Client: Let's start with the surface our 68-residue minibinder covers on the regulatory protein RecX from Aquificaceae. Here are the target, possibly one domain of the protein, and the starting binder.
Target: MSYSGSLEEFILKLKGEVFFLSPREKMFLKLLSEMGVPEEAVREGVERCYTAVDPRRRAKRPLFLCFREIMESYEIHMRRELQRKGIDWRRRFWEKVKLAGSFAGSEVREPSSEEEAQRILREIEARMVRSFWRRMDPSRRKRILQKFRDFRGNREIYRELIGAEVKRIHNLPDLSLYVD
Starting binder: MARRRLSDEEMDEELQDLRQLVDNFQRRSRSSSSSRSSFLTSMLAKFAHRFLFFLYEVNPDFFARRLR

The two are predicted to dock like this:
Amino acid sequence: MSYSGSLEEFILKLKGEVFFLSPREKMFLKLLSEMGVPEEAVREGVERCYTAVDPRRRAKRPLFLCFREIMESYEIHMRRELQRKGIDWRRRFWEKVKLAGSFAGSEVREPSSEEEAQRILREIEARMVRSFWRRMDPSRRKRILQKFRDFRGNREIYRELIGAEVKRIHNLPDLSLYVD
Amino acid sequence: MARRRLSDEEMDEELQDLRQLVDNFQRRSRSSSSSRSSFLTSMLAKFAHRFLFFLYEVNPDFFARRLR
Repeated sequence: MSYSGSLEEFILKLKGEVFFLSPREKMFLKLLSEMGVPEEAVREGVERCYTAVDPRRRAKRPLFLCFREIMESYEIHMRRELQRKGIDWRRRFWEKVKLAGSFAGSEVREPSSEEEAQRILREIEARMVRSFWRRMDPSRRKRILQKFRDFRGNREIYRELIGAEVKRIHNLPDLSLYVD
Repeated sequence: MARRRLSDEEMDEELQDLRQLVDNFQRRSRSSSSSRSSFLTSMLAKFAHRFLFFLYEVNPDFFARRLR
């Protein structure tokens, strides 16, 4: 799946003095599309990102530096989509607990807020990931650690990258309220 | 014609871009609320994971050499 040509034209107009997106910029958009980021979220995020930059400098500003603005828009769109579909975060919370199976534990109680629900699901997910990690062959664990070594200095991201790889290898569900 | 393989120099550039993205994000998140940081951190990790997976596909030998 890829974004429409109108998005690429919009980005080029914002950057100015540029007639084509580079292969690296196209790859960035391709990866966002594969993550399921809506084109509207990309458009809104890119607009905010570049309008904050002096027009003379926009052509040189790498598209990937708009990542945070794009993700902020994505979060808003995900929340709107849940509301539009009438999906209650409480119902989705219990669906995710069911997906987690025994890793949820026996003492899960209904959260008092959407924020608490997400925090609990992330904790359950971490427990699930740790369980599978501990069962993996030590040499395979070593290769995973080396695969992401460029990010060892960022403990939070490093942990999340390892977790994502464990989930990929074992085909584990994503327990976030905001991911189907 | 689109290229499917990247040179080692191109790979280094892509990794540097990803590190720059992560570093920029980290500086801004240090001052942010924990709840917003949770979603954004998760999405950053998901993106970086896909980015690295793509790089492995387009030059696996680059990464094999780095394991030694």

Consultant: The binder lays two helices and a C-terminal loop over a groove in RecX. One wall is greasy, with the target's Met27, Leu31, Phe64, Phe67 and Met71. Charged residues such as Arg24, Glu34 and Arg68 surround it, and a loop from Phe148 to Asn154 adds Asp150 and Phe151. Every structure and effect we discuss is a likely but unverified prediction from a structural model. Each trial edits the baseline, the best design so far, and only a better variant replaces it.

Client: Trial 1 combines Glu13Asn and Asp17Ser in helix 1, Leu44Gln in helix 2 and Arg66Ala in the loop. Is that better, worse or the same as the baseline for binding RecX?

Consultant: Much worse, by prediction. Glu13 and Asp17 had salt bridges with the target's Arg24, and Arg66 had one with its Asp150. Asn13 finds no steady contact, Ser17 keeps a hydrogen bond to Arg24, and Ala66 hardly meets the target. Gln44 still rests on the target's Phe67 and Ile157. Losing several opposite-charge pairs together is a likely reason, but the four edits can't be separated. The starting design remains the baseline.

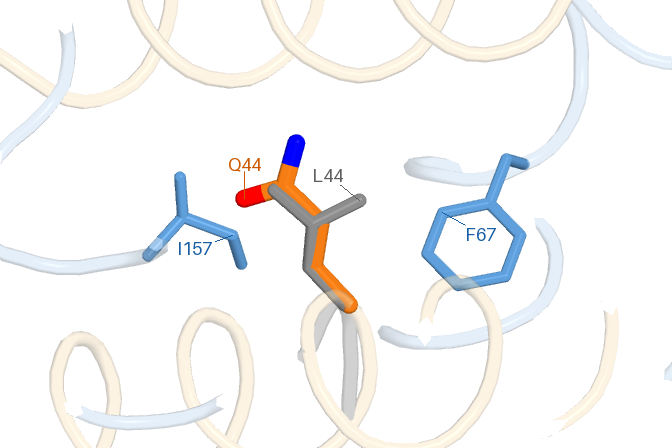
Leu44Gln beside the target's Phe67 and Ile157, with the old side chain gray, the new one orange and the target blue. Throughout, dashed lines are the polar contacts of just the one model drawn; some don't hold up in repeat predictions, and the text doesn't count them.

Client: Trial 2 has Glu14Leu in helix 1, Ser35Glu and Phe53Asp in helix 2, and Leu67Ile in the loop. Would you keep it or drop it?

Consultant: Keep it; binding is predicted to improve. Leu14 gives up a salt bridge with the target's Arg24 but reaches its Met27. Glu35 loses Ser35's contact with the target's Glu115, and Ile67 only grazes Gln146 and Arg149. Asp53 leaves the target's Arg168 for a salt bridge with Lys147, though Glu165, also negative, is close. That new charge pair may help, but no single edit is isolated. All four carry forward into the baseline.

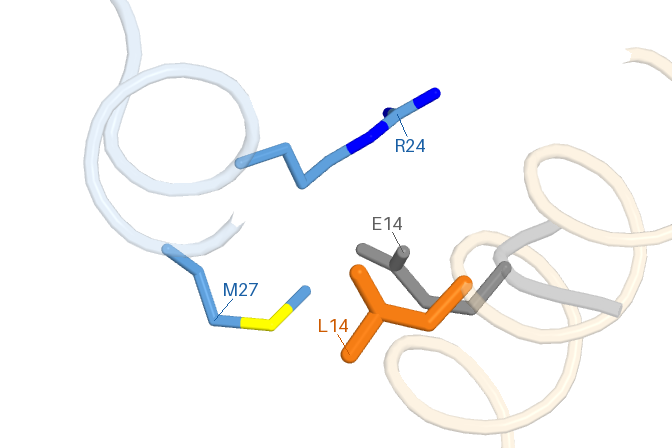
Glu14Leu near the target's Arg24 and Met27.

Client: Trial 3 is Gln20Leu in helix 1, Phe39Met and His49Tyr in helix 2, and Arg66Lys in the loop. Is binding increased, decreased or unchanged?

Consultant: Unchanged, as predicted. Leu20 stays on the target's Phe64, and Met39 stays on Glu75 and Met78. Tyr49 keeps His49's contacts with Phe148, Ala164 and Glu165 and adds Leu161 and Arg168. Lys66 keeps the salt bridge with Asp150, presumably because it is also positively charged. The baseline stands.

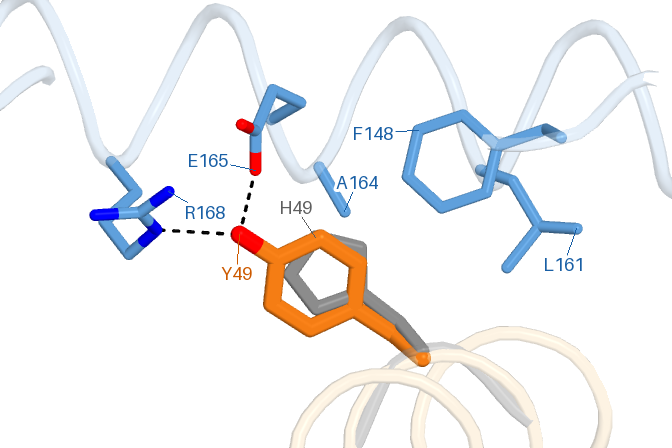
His49Tyr among the target's Phe148, Leu161, Ala164, Glu165 and Arg168.

Client: For trial 4, I'm planning Leu44Ala and His49Ile, both in helix 2. What happens to binding?

Consultant: It is expected to stay put. Ala44 keeps the target's Phe67 but lets go of Ile157. Ile49 loses His49's hydrogen bond to the target's Glu165, keeps Phe148 and Ala164, and gains Leu161. A nonpolar side chain plausibly suits those last three neighbors, which may offset the losses. The baseline doesn't change.

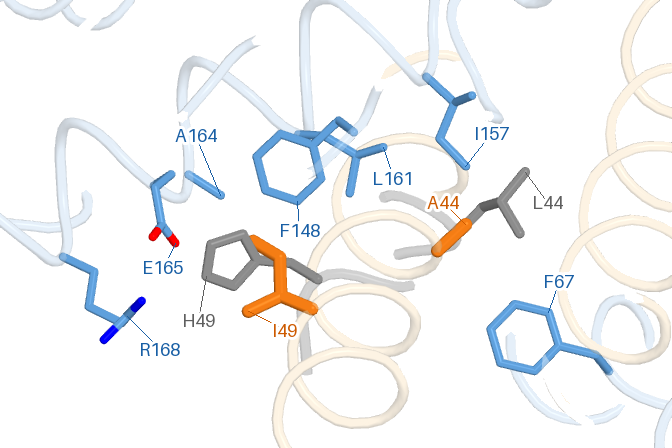
Leu44Ala and His49Ile, with the target's Phe67, Phe148, Ile157, Leu161 and Ala164 among the residues drawn.

Client: Trial 5 takes Leu14Arg and Phe25Asn in helix 1 with Arg50His and Phe54Asn in helix 2. Better, worse or the same?

Consultant: About the same, according to the model. Arg14 loses the target's Met27 and sits near Arg24, a like charge. Asn25 only brushes Phe67 and Arg68, where Phe25 sat firmly. His50 replaces a salt bridge with the target's Glu34 by a hydrogen bond, and Asn54 keeps Met27 while adding Leu31. The contacts don't fully explain why these losses cost so little. The baseline is kept.

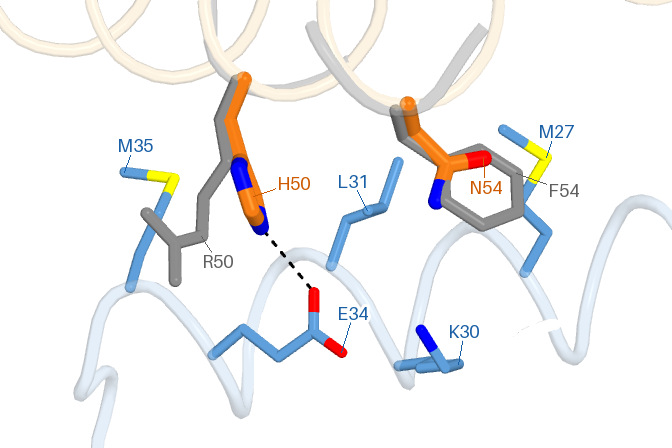
Arg50His and Phe54Asn near the target's Met27, Leu31, Glu34 and Met35.

Client: Trial 6 pairs Asp17Met in helix 1 with Ile67Tyr in the loop. Keep or drop?

Consultant: Either way; predicted binding doesn't shift. Met17 loses the salt bridge with the target's Arg24 but still lies against Arg24 and Phe64. Tyr67 makes firmer contact with Gln146 and Arg149 than Ile67 did, and adds a hydrogen bond to Asp150. Those gains may balance the lost charge pair. Neither edit is carried forward.

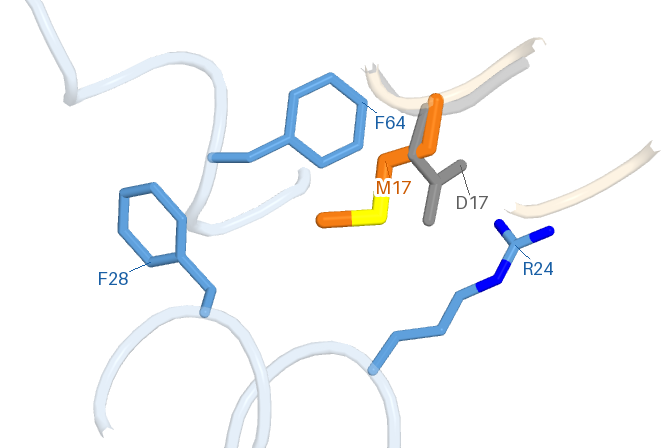
Asp17Met by the target's Arg24, Phe28 and Phe64.

Client: Trial 7 is Met1Asp at the N-terminus and Ser29Gln in helix 1. How would you classify the effect?

Consultant: Unchanged, in the prediction. Asp1 loses Met1's contact with the target's Lys30. Gln29 loses Ser29's hydrogen bond to Arg68 and merely skims Arg68 and Glu156. These contacts seem to count for little here. The baseline holds.

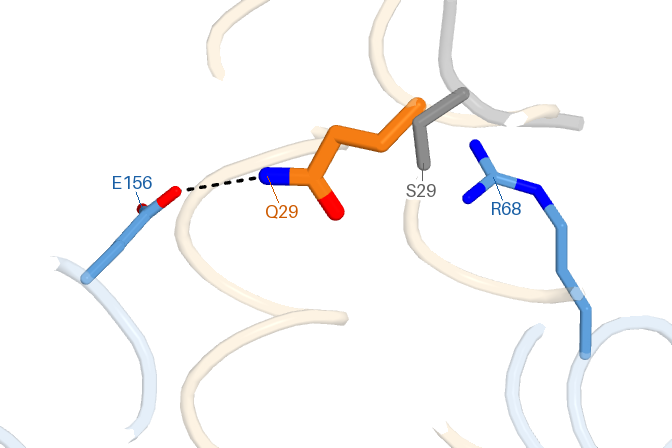
Ser29Gln near the target's Arg68 and Glu156.

Client: In trial 8, all four edits fall in helix 1: Leu14Lys, Leu15Ala, Arg19Phe and Leu21Met. What happens to binding?

Consultant: Binding is predicted to fall sharply. Lys14 has no steady contact, and Ala15 scarcely reaches the target's Asp150, which Leu15 touched. Phe19 still meets Asp150 and Phe151 but cannot keep Arg19's salt bridge with Asp150. Met21 holds Phe64 and trades Phe67 for Arg24. The smaller residue at 15 and the missing charge at 19 are plausible causes, though not separable. The baseline is unaltered.

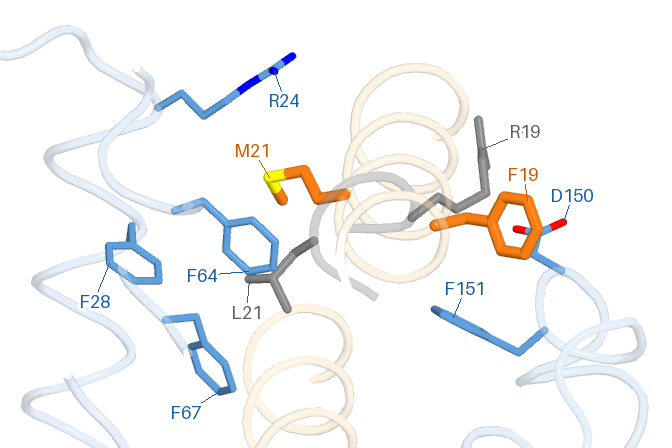
Arg19Phe and Leu21Met, with the target's Arg24, Phe64, Phe67, Asp150 and Phe151 among the residues drawn.

Client: Trial 9 puts Asp17His in helix 1 and Arg36Tyr, His49Gly and Phe51Trp in helix 2. Better, worse or the same?

Consultant: Much worse, the model predicts. His17 leaves the target's Arg24 and Phe64 for Phe67 and Arg68. Tyr36 gains a hydrogen bond to Glu75, and Trp51 moves from Met27 and Leu31 to Phe28, Phe64 and Phe67. Gly49 loses contact with Phe148, Ala164 and Glu165, leaving a backbone hydrogen bond to Lys147. Glycine has no side chain to fill that space, a likely part of the problem, but the edits came together. The baseline remains.

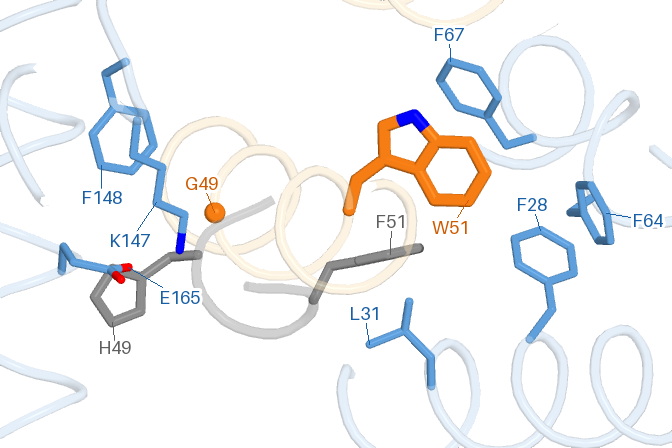
His49Gly and Phe51Trp, with the target's Phe28, Leu31, Phe64, Phe67 and Phe148 among the residues drawn.

Client: Trial 10 has two edits, Leu15Ala in helix 1 and Leu52Ala in helix 2. Keep or drop?

Consultant: Drop it; binding is predicted to suffer badly. Ala15 again has little hold on the target's Asp150. Ala52 keeps Phe148 but loses Phe151, which the binder's Arg19 also stops touching. Alanine is probably too small to fill either place. Leu15Ala also appears in trial 8, so it is a suspect, but neither trial isolates it. The baseline stays put.

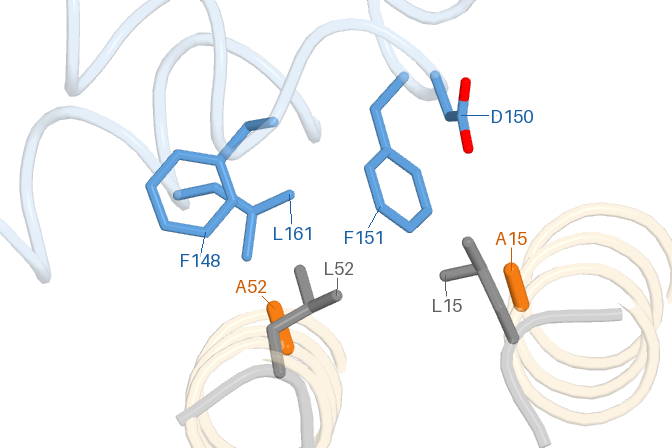
Leu15Ala and Leu52Ala near the target's Phe148, Asp150, Phe151 and Leu161.

Client: Trial 11 is Leu21Lys in helix 1 with Phe51Tyr in helix 2. Increased, decreased or unchanged?

Consultant: Increased, by prediction. Lys21 keeps the target's Phe64 but gives up Phe67. Tyr51 holds the same Met27 and Leu31 as Phe51 did. The contacts don't explain the gain, nor show which edit brings it. Both join the baseline, alongside the four edits from trial 2.

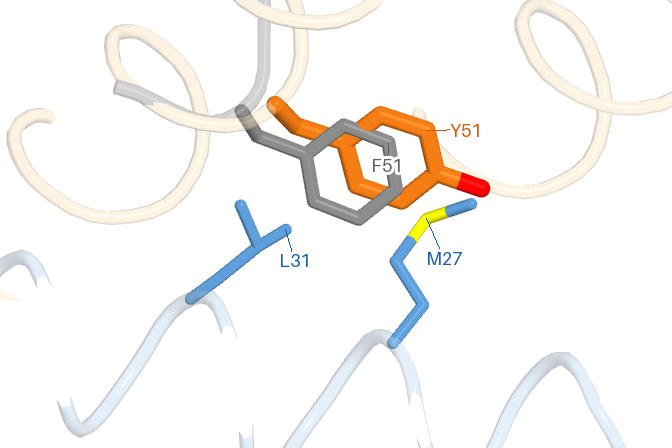
Phe51Tyr against the target's Met27 and Leu31.

Client: On that new baseline, trial 12 brings Ser42Arg, Met43Ala and Arg50Ala in helix 2 and Ile67Leu in the loop. What happens?

Consultant: Binding is expected to hold steady. Arg42 reaches the target's Glu160 and Arg122, the latter a like charge. Ala43 keeps Phe67 and Met71 but loses Tyr74. Ala50 gives up a hydrogen bond to Glu34's backbone, and Leu67 swaps a backbone hydrogen bond to Arg149 for contact with Gln146. Arg66's backbone now bonds to Arg149, which may compensate in part. The baseline is unchanged.

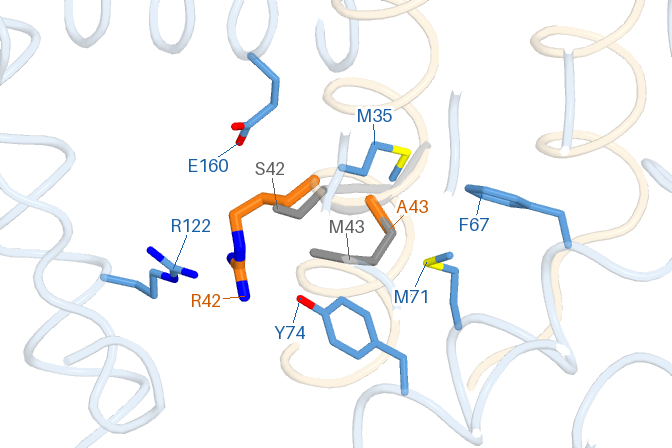
Ser42Arg and Met43Ala, with the target's Phe67, Met71, Tyr74, Arg122 and Glu160 among the residues drawn.

Client: Trial 13 combines Phe25Leu in helix 1 with Leu44Phe, Lys46Leu and Arg50Lys in helix 2. Better, worse or the same?

Consultant: Worse, in the prediction. Leu25 loses the target's Phe64, Phe67 and Arg68. Phe44 adds Phe64 to Leu44's Phe67 and Ile157, and Leu46 settles on Met35. Lys50 keeps Met35 but loses Glu34. Positions 25 and 50 absorb similar losses in trials 5 and 12, so the contacts leave the cause open. The baseline survives.

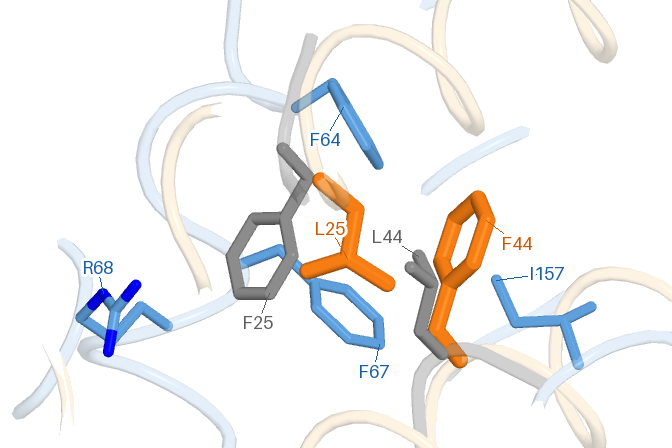
Phe25Leu and Leu44Phe near the target's Phe64, Phe67, Arg68 and Ile157.

Client: Trial 14 is Arg28Gln in helix 1 and Phe47Tyr in helix 2. Keep or drop?

Consultant: Either way; no shift is predicted. Tyr47 keeps all of Phe47's neighbors on the target: Phe28, Leu31, Met35, Phe64 and Phe67. It is still aromatic, which probably explains the tolerance. Arg28 had only a faint touch on Leu65, and Gln28 has none. The baseline carries on.

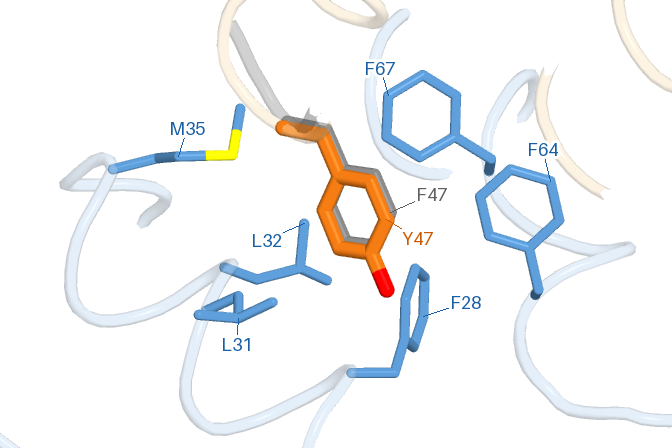
Phe47Tyr among the target's Phe28, Leu31, Leu32, Met35, Phe64 and Phe67.

Client: Trial 15 has Phe39Met, Tyr51Asp and Tyr56Gln in helix 2, plus Arg66Met in the loop. How do you classify it?

Consultant: Decreased, and strongly, by prediction. The model can't place this variant reliably, so there are no new contacts to compare. In the baseline, Phe39 sits on the target's Met71, Glu75 and Met78, Tyr51 on Met27 and Leu31, and Tyr56 on Lys147, while Arg66 pairs with Asp150. Asp51 would set a charge against nonpolar neighbors, a plausible but unisolated cause. The baseline persists.

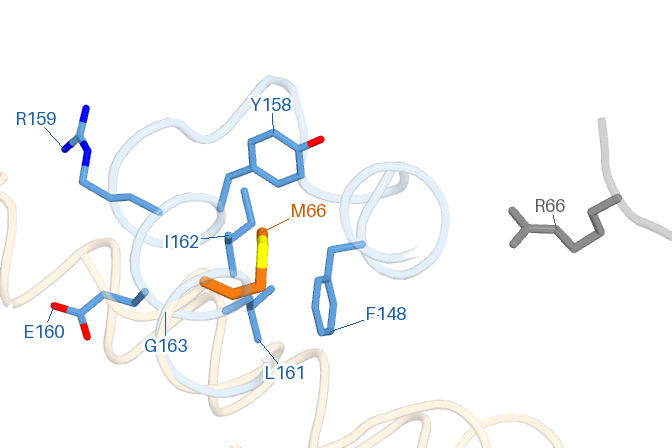
Arg66Met, with the variant laid onto the earlier design's pose and the target's Phe148, Tyr158, Arg159, Glu160 and Leu161 among the residues drawn.

Client: I'm planning trial 16 with Leu14Phe and Leu18Gln in helix 1 and Ala45His and Tyr56Lys in helix 2. What happens to binding?

Consultant: A large drop is predicted, again without a dependable placement. Before the edits, Leu14 lightly touches the target's Arg24 and Met27, Leu18 meets Phe151, Ala45 meets Glu160 and Tyr56 covers Lys147. Lys56 would bring a like charge toward Lys147, which may hurt, but the edits can't be untangled. The baseline is retained.

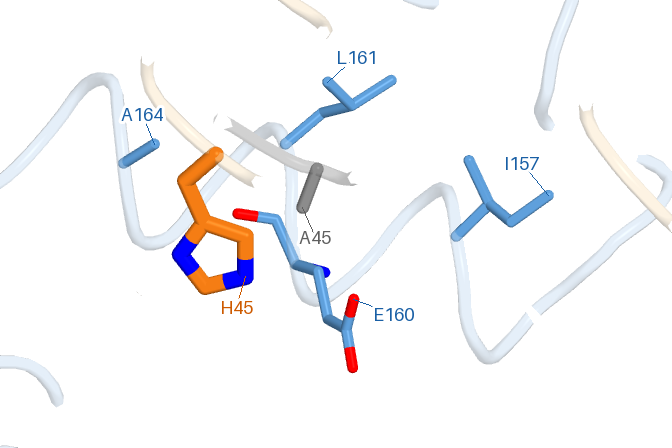
Ala45His near the target's Ile157, Glu160, Leu161 and Ala164.

Client: Trial 17 is Lys21Gly and Arg28Leu, both in helix 1. Better, worse or the same?

Consultant: Worse, the model predicts. Gly21 only grazes the target's Phe64, which Lys21 covered. Leu28 exchanges a faint touch on Leu65 for one on Arg68. Glu13 regains its salt bridge with Arg24, yet that doesn't rescue the variant. Losing the side chain at 21 is the likelier cause, though the pair isn't split.

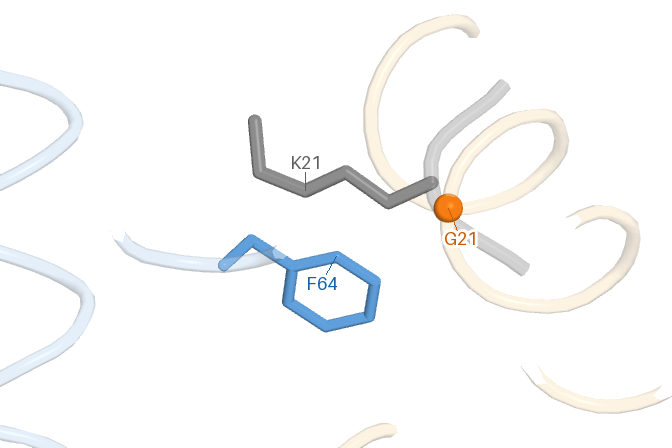
Lys21Gly beside the target's Phe64.

Client: So which design finishes best?

Consultant: The trial 11 design, predicted to bind better than the start. It carries Glu14Leu, Leu21Lys, Ser35Glu, Phe51Tyr, Phe53Asp and Leu67Ile.
Final binder: MARRRLSDEEMDELLQDLRQKVDNFQRRSRSSSSERSSFLTSMLAKFAHRYLDFLYEVNPDFFARRIR

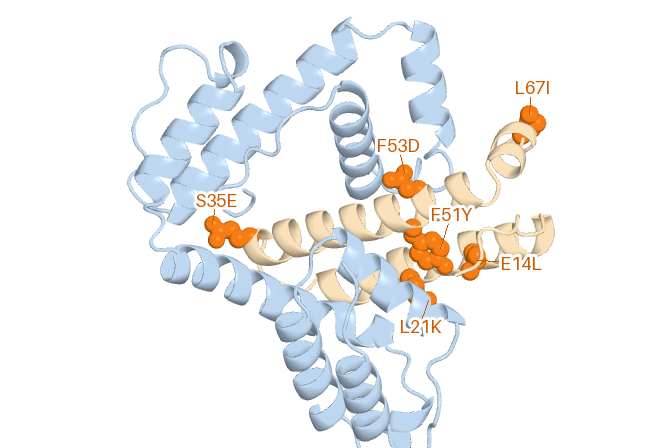
The whole final complex, with the target pale blue, the binder pale orange and the side chains that differ from the start as orange spheres.

Client: What, then, does this target want from a binder?

Consultant: The predictions favor a greasy helix 2 with charges placed around it. Phe47 or Tyr47 suits the pocket formed by the target's Phe28, Leu31, Met35, Phe64 and Phe67. At 51, Phe or Tyr fits Met27 and Leu31; Trp and Asp appear only in variants that fall sharply. Position 44 tolerates Ala, while Gln and Phe occur in losing groups. Position 49 accepts His, Tyr or Ile, but Gly is a risk.

Leu15 and Leu52 look worth keeping at full size near Asp150, Phe148 and Phe151, although their Ala edits were never tested alone. At 21, a side chain that covers Phe64 is favored, with Lys in the best design and Gly best avoided.

For charge, keep Arg or Lys at 66 facing Asp150, and Asp53 facing Lys147. Asp17 pairs with Arg24, but Met17 is tolerated beside Tyr67. Tyr56 over Lys147 is the cautious choice, since both replacements sit in failed groups. Positions 29, 43, 50 and 67 appear more forgiving, though Lys50 falls in a weaker group. Above all, avoid stripping out several charge pairs at once, shrinking the leucines, or burying a charge against Met27 and Leu31.